Designing a minibinder against a PilT domain protein

The target is a PilT domain protein from Arcanobacterium haemolyticum, and the sequence used here may be just one domain of it.

Target sequence: MIYLDTSAAAKLFLPESGTERVKGYLRSGETIVSSTLLRTELIRTLVRSLDSVVEHTLIPDYVDALLPAITLISVSDPILSQSEGILGHSKTLDALHIATALSVNSSGDPVKILTFDKNFAACAKRCGFDVLET

The binding site is a mostly helical surface with a hydrophobic patch and several charged side chains. The binder, 72 residues long, meets it with two helices.

Starting design: HRRRELEDLEALEKRVEETMEFYEEFLEEFEEDREEGNPSANFEAWEEFFERMIEKLERLRELLEAEIEELE

A model of the two together, with the target as the first chain:
């Protein structure tokens, strides 16, 4: 499984230097997984990145076209509790993503992290996740 | 004023066209992978994403072209 964070998902809408790496990983045949938090975070990221009023009105539609392609995990009470126990210096949203990745991680189909956020990558590595090269 | 507005619209149109080309290439690569026996997980949803994005961007490009023509 590949856990896709907001920084990696944004490359699909803002083609730039990292976008080809995301394309390569999406072509791997791995199941793409994330949190339901992704919708809100991605919308807010695109609002900050796109400067046209016309584009801003379309952002929810763009994000909602993507979401059916991703296995989205709800922020359940067990995930909230798991995120509270994550040690080290992490933002609340990063801890929630890590807890979500832990909830679906298995020896038969281990979760690999795809991110362009160095802080999230470091947090994921401390939690024992393989972080894909970007 | 009018020249700057026109330049902004033309820059947006160029970005829209480049993004459409990216999605068209990506969709082709996904389809080739499937034909070679290596389909993406959830291929149909990815195919629909790329097709919907191309359609939305084509419509946006048409609107931008109409606005550019009015300003020229």
């Amino acid at each position: 499984m590949i856990y896709l964070d907001t920084s990696a998902a944004a490359k699909l809408f803002l083609p730039e230097s990292g976008t080809e790496r995301v394309k390569g990983y999406l072509r791997s045949g791995e199941t793409i997984v994330s949190s339901t938090l992704l919708r809100t975070e991605l919308i807010r990221t695109l609002v900050r990145s796109l400067d046209s009023v016309v584009e801003h009105t379309l952002i929810p539609d763009y994000v909602d076209a993507l979401l059916p392609a991703i296995t989205l995990i709800s922020v359940s009470d067990p995930i909230l509790s798991q995120s509270e126990g994550i040690l080290g210096h992490s933002k609340t949203l990063d801890a929630l993503h890590i807890a979500t990745a832990l909830s679906v991680n298995s020896s038969g189909d281990p979760v690999k992290i795809l991110t362009f956020d160095k802080n999230f990558a470091a947090c994921a590595k401390r939690c024992g996740f393989d972080v894909l090269e970007t | 004023h009018r020249r700057r507005e026109l330049e902004d619209l033309e820059a947006l149109e160029k970005r829209v066209e480049e993004t459409m080309e990216f999605y068209e290439e990506f969709l082709e690569e996904f389809e080739e992978d499937r034909e070679e026996g290596n389909p993406s997980a959830n291929f149909e949803a990815w195919e629909e994403f790329f097709e919907r994005m191309i359609e939305k961007l084509e419509r946006l490009r048409e609107l931008l072209e109409a606005e550019i023509e009015e300003l020229e």

The target's patch includes Leu12, Phe13, Leu26, Tyr62, Ala65, Leu66 and Ala69, and its charged residues include Lys23, Arg27 and Glu55. Every statement about binding here comes from a prediction, with structures and outcomes alike computed rather than measured. Each variant is made from the best design so far and compared with it.

1. Q: What do R15W, D33K and A41R do to the starting design? A: The variant is expected to be a far weaker binder and is dropped. In helix 1, Arg15 gives up its salt bridge to target Glu55, and Trp15 lies against target Pro15, Leu50 and Val53. Lys33 still touches target Arg27, but replaces a salt bridge with a pairing of like charges, which may be costly. In helix 2, Arg41 hydrogen bonds to target Gly29 and Thr31, which alanine hardly reached. No single substitution can be blamed.

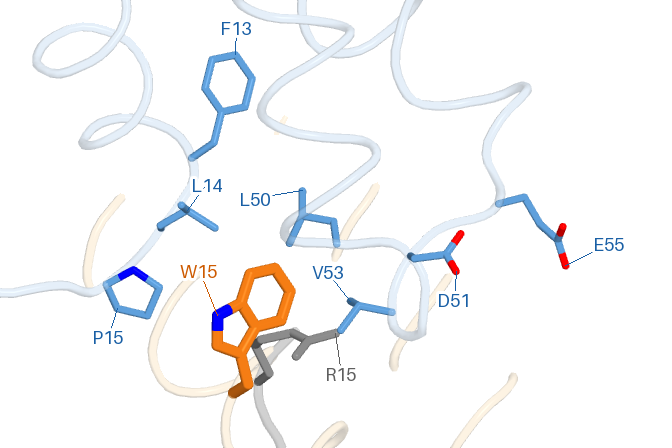
R15W near target Pro15, Leu50, Val53 and Glu55, with the old side chain gray, the new one orange and target residues blue. Each close-up shows one of several predicted models, with close polar atoms joined by dashes; some don't hold up in repeat predictions, and the text doesn't count them.

2. Q: How does the design fare with F26Y, F30I and F49Y? A: A far weaker binder is expected. Phe26 and Phe30 in helix 1 originally rest on target Leu26 and Arg27, while Phe49 in helix 2 covers target Phe13, Ala65 and Leu66. The variant cannot be placed reliably, so its contacts are unknown. Adding hydroxyls and removing a ring may spoil the hydrophobic fit.

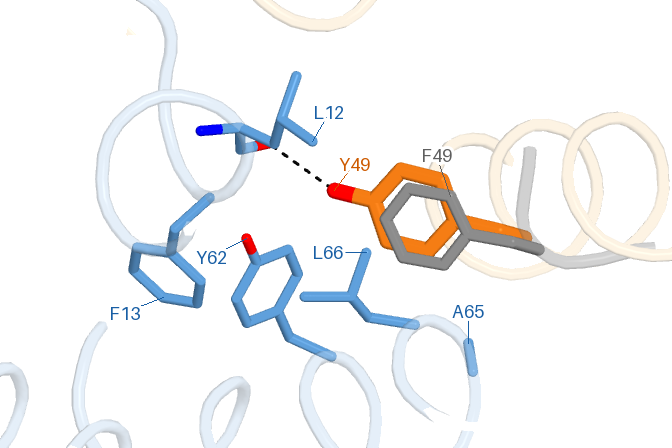
F49Y with target Phe13, Ala65 and Leu66.

3. Q: What follows from M20I, F22G and R61K? A: Predicted binding is about the same, so the starting design stays. Binder positions 20 and 61 have no lasting target contact before or after. Gly22 loses the ring that covered target Pro15 and Thr19, but its backbone hydrogen bonds to target Lys23, and binder Trp46 gains contacts with target Ala69 and Ile70. The ring appears dispensable.

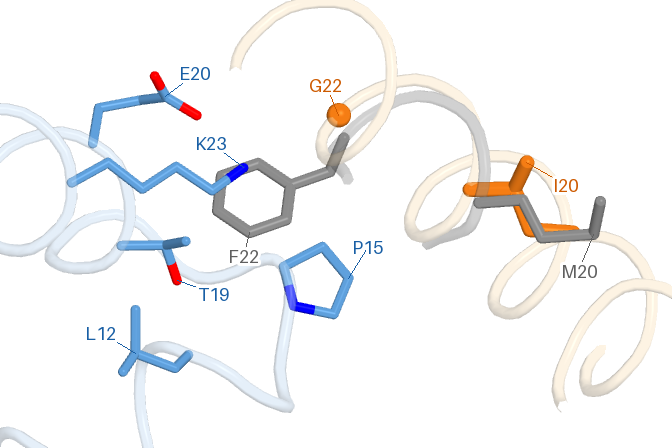
F22G and M20I with target Pro15, Thr19 and Lys23.

4. Q: What happens with F49Y and M53L, both in helix 2? A: This variant is expected to be a much weaker binder. Phe49 and Met53 both touched target Phe13, and neither replacement does. Tyr49 also leaves target Leu66 and sits against Ala65 and Pro68, while Leu53 meets target Asp61, Tyr62 and Ala65. Poorer coverage of the hydrophobic patch is a plausible cause, though either substitution could be responsible.

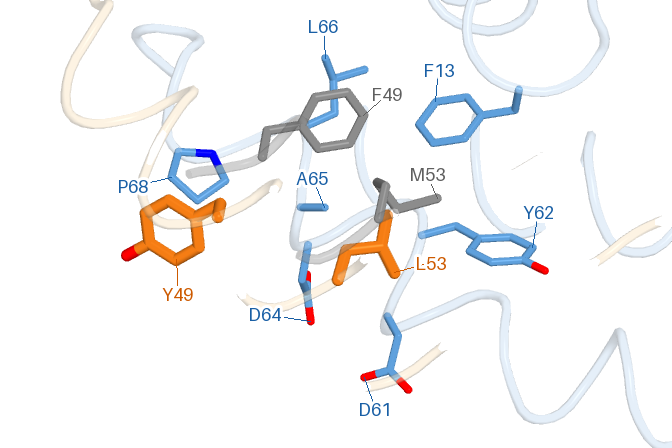
F49Y and M53L with target Phe13, Tyr62, Ala65 and Pro68.

5. Q: What is the effect of R15Y and A41N? A: The result is expected to be a comparable binder and is not kept. Tyr15 trades the salt bridge with target Glu55 for a hydrogen bond to the target's Phe13 backbone and contact with its Leu50, Val53 and Val54. Asn41 settles against target Glu30 and Thr31, which alanine only brushed. These gains may offset the lost charge pair.

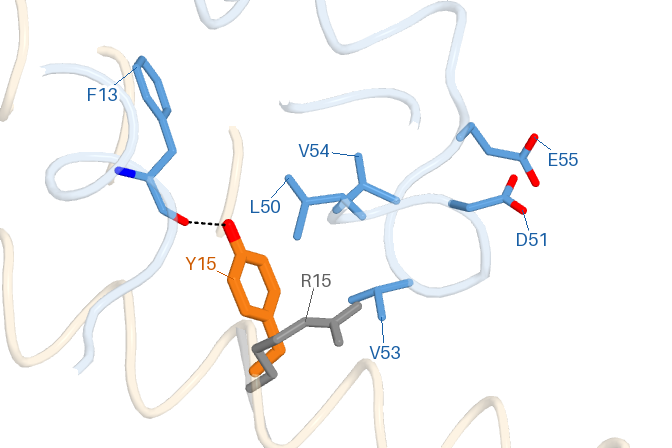
R15Y with target Phe13, Leu50, Val53, Val54 and Glu55.

6. Q: How do R15N, D33A and M53L work together? A: They are expected to make a far weaker binder. The original side chains supply salt bridges to target Glu55 and Arg27 and methionine packing against target Phe13 and Tyr62. No dependable arrangement emerges for the variant, so new contacts cannot explain the result. M53L also appears in variant 4, which casts suspicion on it without isolating it.

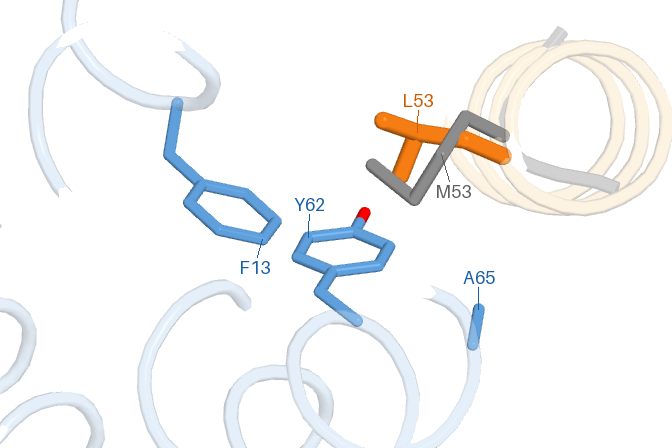
M53L with target Phe13, Tyr62 and Ala65.

7. Q: What comes of Y23F, E29D and N42E? A: The expectation is a weaker binder. Lacking a hydroxyl, Phe23 in helix 1 loses the hydrogen bond to the backbone of target Leu12. Asp29 preserves the salt bridges to target Lys23 and Arg27. In helix 2, Glu42 exchanges a hydrogen bond to the target's Pro68 backbone for one to its Thr31. The missing hydroxyl is a reasonable suspect, although binder Phe26 also slips off target Leu26 and Arg27.

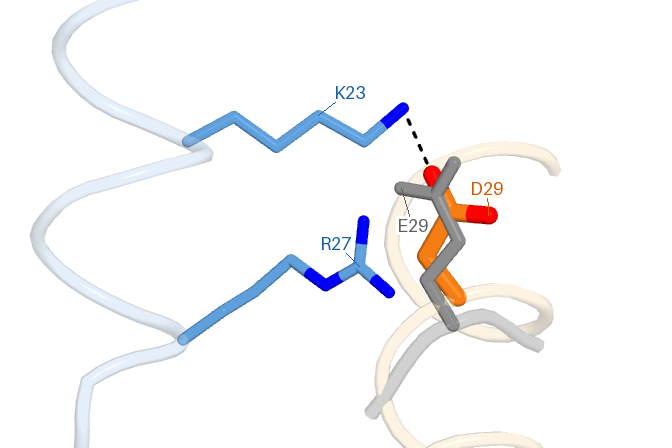
E29D with target Lys23 and Arg27.

8. Q: What about Y23G with N42I? A: This pair is expected to give a much weaker binder. Neither replacement can make the side-chain hydrogen bonds that tied Tyr23 and Asn42 to the target backbone at Leu12 and Pro68. Glycine may also leave a gap where the tyrosine ring sat. This remains inference, because the variant's position on the target is uncertain.

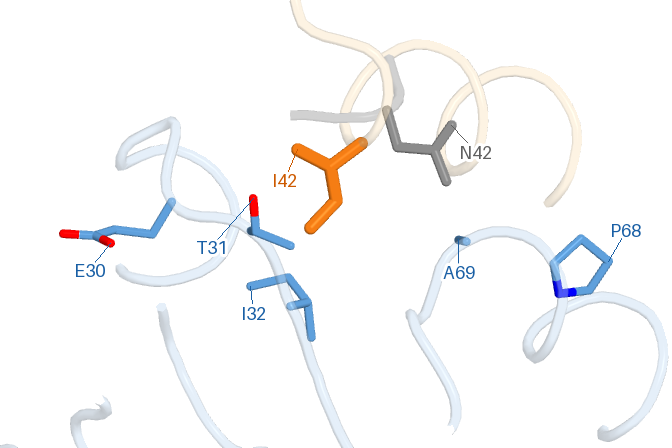
N42I, with the variant laid onto the earlier design's pose, near target Thr31, Pro68 and Ala69.

9. Q: Where do E13K, G37N and A41E leave the design? A: It is expected to bind about as well as before, and the starting design is retained. Binder position 13 in helix 1 and position 37 in the loop form no stable target contact either way. Glu41 loses alanine's faint touch on target Gly29, Glu30 and Thr31. Nearby, binder Asn42 switches its hydrogen bond from target Pro68 to the Glu30 backbone.

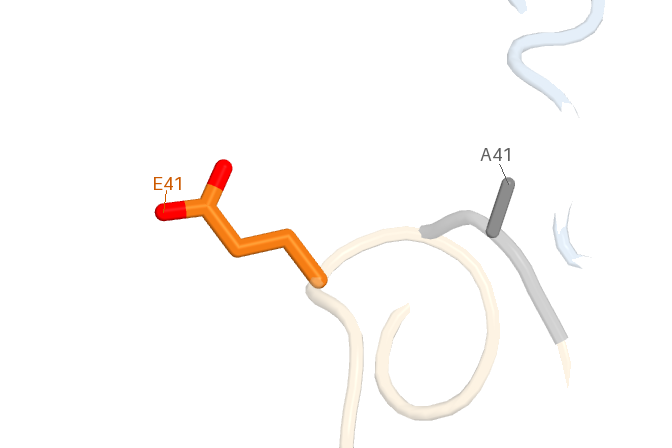
A41E, with the old binder laid onto the new pose and no target residue close enough to draw.

10. Q: How does the design respond to R15H and T19Q in helix 1? A: A weaker binder is expected. His15 only grazes target Glu55, where arginine formed a salt bridge. Gln19 keeps threonine's contact with target Pro15 and adds a hydrogen bond to the target's Phe13 backbone. Unlike tyrosine in variant 5, histidine brings no new packing in return for the salt bridge, which may contribute.

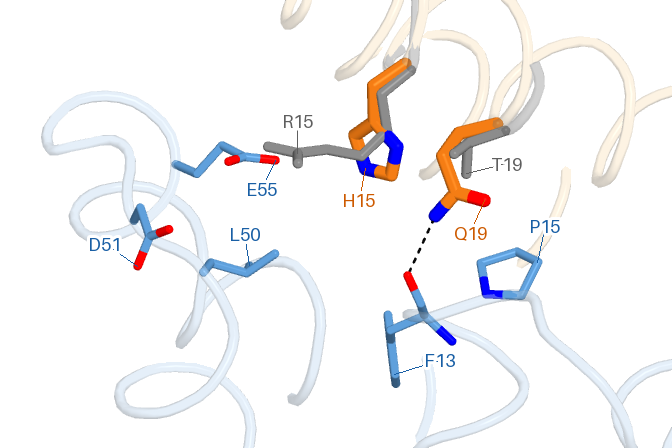
T19Q and R15H with target Phe13, Pro15 and Glu55.

11. Q: What do L12F, F22R and E29A produce? A: The variant is expected to be a weaker binder. In helix 1, Phe12 adds target Ser52 to leucine's contact with target Glu55. Arg22 holds on to target Pro15 but loses target Thr19. Ala29 still touches target Arg27 but cannot form salt bridges with it or with Lys23. Since binder Phe22 was expendable earlier, the lost acid or the incoming arginine may be the trouble.

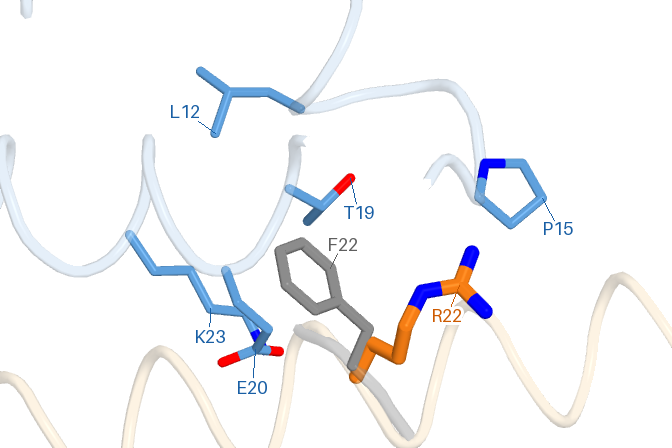
F22R with target Pro15, Thr19 and Lys23.

12. Q: What results from N42E and K56L in helix 2? A: This is expected to be a stronger binder, and both substitutions carry forward in the new best design so far. Glu42 leaves the target's Pro68 backbone to lie along its Gly29, Glu30 and Thr31, hydrogen bonding to Thr31. Leu56 keeps lysine's contact with target Tyr62 and adds target Asp61. Binder Phe43 also comes against target Arg27 and Gly29. A closer fit at the loop and a nonpolar neighbor for the tyrosine ring may both help, but N42E was also in variant 7 and guarantees no gain.

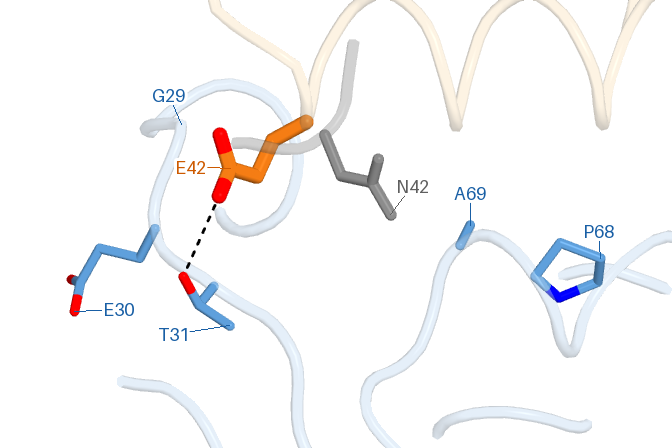
N42E with target Gly29, Glu30, Thr31 and Pro68.

13. Q: What do E29D and F43Y do to this design? A: Expected binding is essentially unchanged, and neither is adopted. Although shorter, Asp29 maintains the salt bridges to target Lys23 and Arg27, suggesting that charge matters more than reach here. In helix 2, Tyr43 stays against target Arg27 and hydrogen bonds to its backbone, while losing contact with target Gly29.

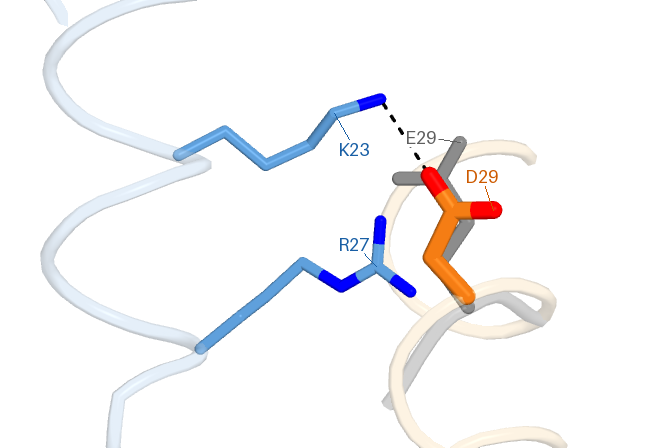
E29D beside target Lys23 and Arg27.

14. Q: How do M53W and L57V in helix 2 turn out? A: The variant is expected to be a far weaker binder. Trp53 touches target Phe13 and Tyr62 just as methionine did, while the shorter Val57 loses leucine's contact with target Tyr62. The contacts alone hardly explain so large a drop. A rigid indole may fit less well than flexible methionine, and valine is less favorable in a helix.

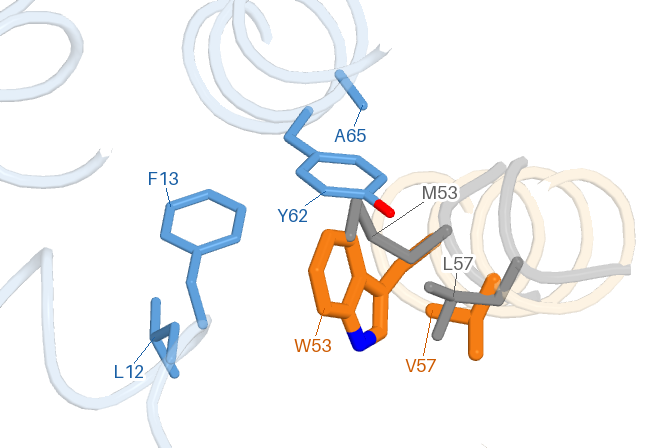
M53W and L57V with target Phe13 and Tyr62.

15. Q: What happens when E32R accompanies F43Y? A: A binder of similar strength is expected, so the best design so far stands. Position 32 in helix 1 has no persistent target contact with either side chain. Tyr43 hydrogen bonds to the backbone of target Arg27 in place of phenylalanine's packing against target Arg27 and Gly29, apparently an even exchange.

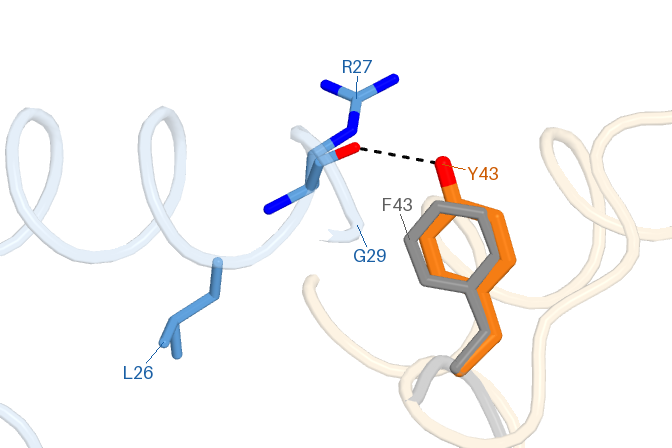
F43Y with target Leu26, Arg27 and Gly29.

16. Q: How does a variant with F22G, D33L and F43L compare? A: It is expected to be neither a stronger nor a weaker binder, and is set aside. Gly22 gives up target Pro15 and Thr19. Leu33 replaces the salt bridge to target Arg27 with packing against that residue, and Leu43 retains the ring's contacts with target Arg27 and Gly29. Arginine has a hydrocarbon stem, which may explain why it accepts nonpolar neighbors.

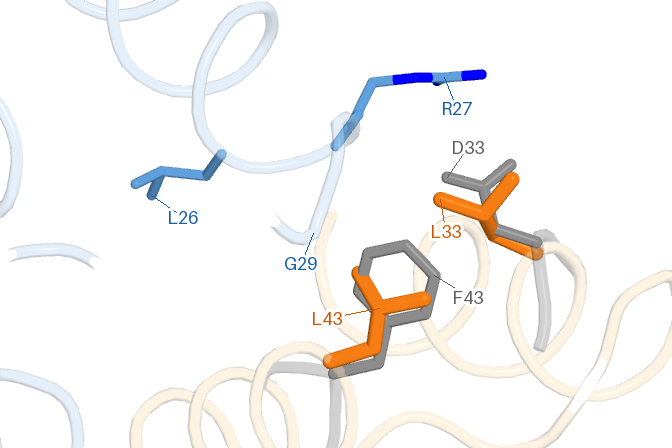
F43L and D33L with target Leu26, Arg27 and Gly29.

17. Q: What is the outcome of L12F, T19R and D33L in helix 1? A: A stronger binder is expected, and all three enter the best design so far. Phe12 rests against target Ser52 and Glu55, which leucine only skimmed. Arg19 makes fuller contact with target Pro15 and forms a salt bridge to target Glu55, as binder Arg15 loses its own. Leu33 again swaps a salt bridge for packing against target Arg27. L12F and D33L appeared earlier in variants with no gain, so T19R is a plausible contributor, though it is not tested alone.

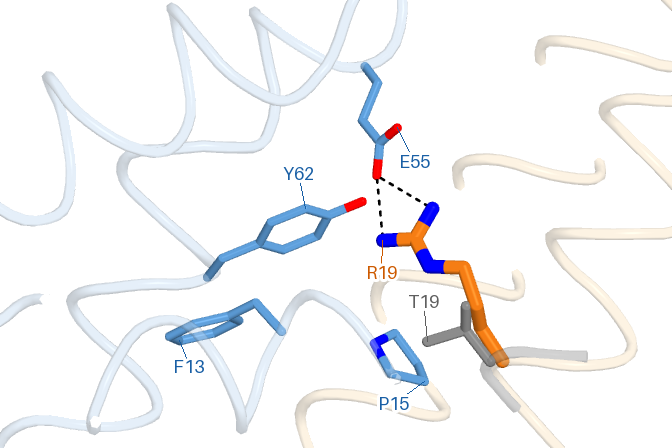
T19R with target Phe13, Pro15, Glu55 and Tyr62.

18. Q: What do F43Y and L63R in helix 2 bring? A: The variant is expected to be about as strong a binder, and is not carried forward. Tyr43 keeps the contacts with target Arg27 and Gly29 and adds a hydrogen bond to the Arg27 backbone. Arg63 leans on target Val54 as leucine did. Once again, the added hydrogen bond comes with no clear predicted benefit.

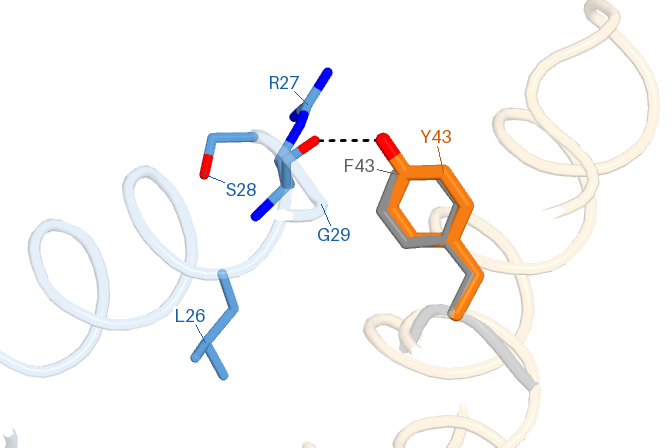
F43Y with target Leu26, Arg27, Ser28 and Gly29.

The best design overall is variant 17, which carries L12F, T19R, D33L, N42E and K56L. It is expected to be a far stronger binder than the starting design, and its interface is predicted with confidence.

Final design: HRRRELEDLEAFEKRVEERMEFYEEFLEEFEELREEGNPSAEFEAWEEFFERMIELLERLRELLEAEIEELE

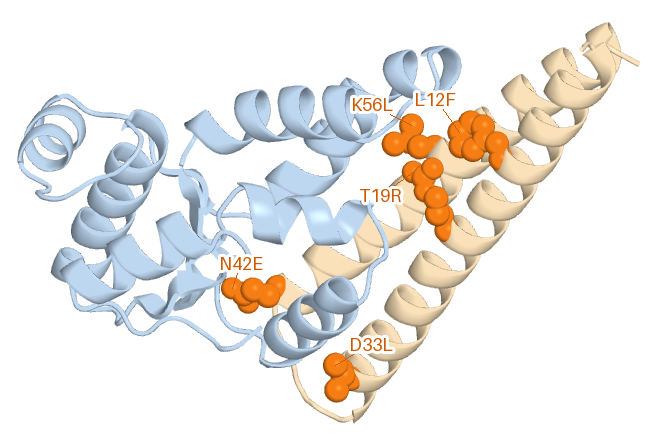
The whole final complex, with the target pale blue, the binder pale orange and side chains that differ from the start as orange spheres.

What does this target want from a binder? The predictions favor a hydrophobic face on helix 2, where Trp46, Phe49 and Met53 together cover target Leu12, Phe13, Leu26, Tyr62 and Leu66. Trp46 is never varied, so its role is inferred from contacts alone. On the same helix, they favor the pairing of Leu56 against target Tyr62 with Glu42 hydrogen bonded to target Thr31.

On helix 1, the predictions favor keeping Tyr23 for its hydrogen bond to the target's Leu12 backbone, and an acid at position 29 facing target Lys23 and Arg27. They also favor, as a group, Phe12 by target Ser52, Arg19 reaching target Glu55 and Leu33 against target Arg27. Binder position 22 can do without its ring, and position 43 accepts phenylalanine, tyrosine or leucine.

The substitutions to avoid, each judged only in combination with others, are tyrosine at binder position 49, leucine or tryptophan at 53, lysine at 33, and anything that removes the hydroxyl at 23 or the negative charge at 29. Overall, the predictions favor leaving the central hydrophobic contacts intact and adding packing and polar partners around them.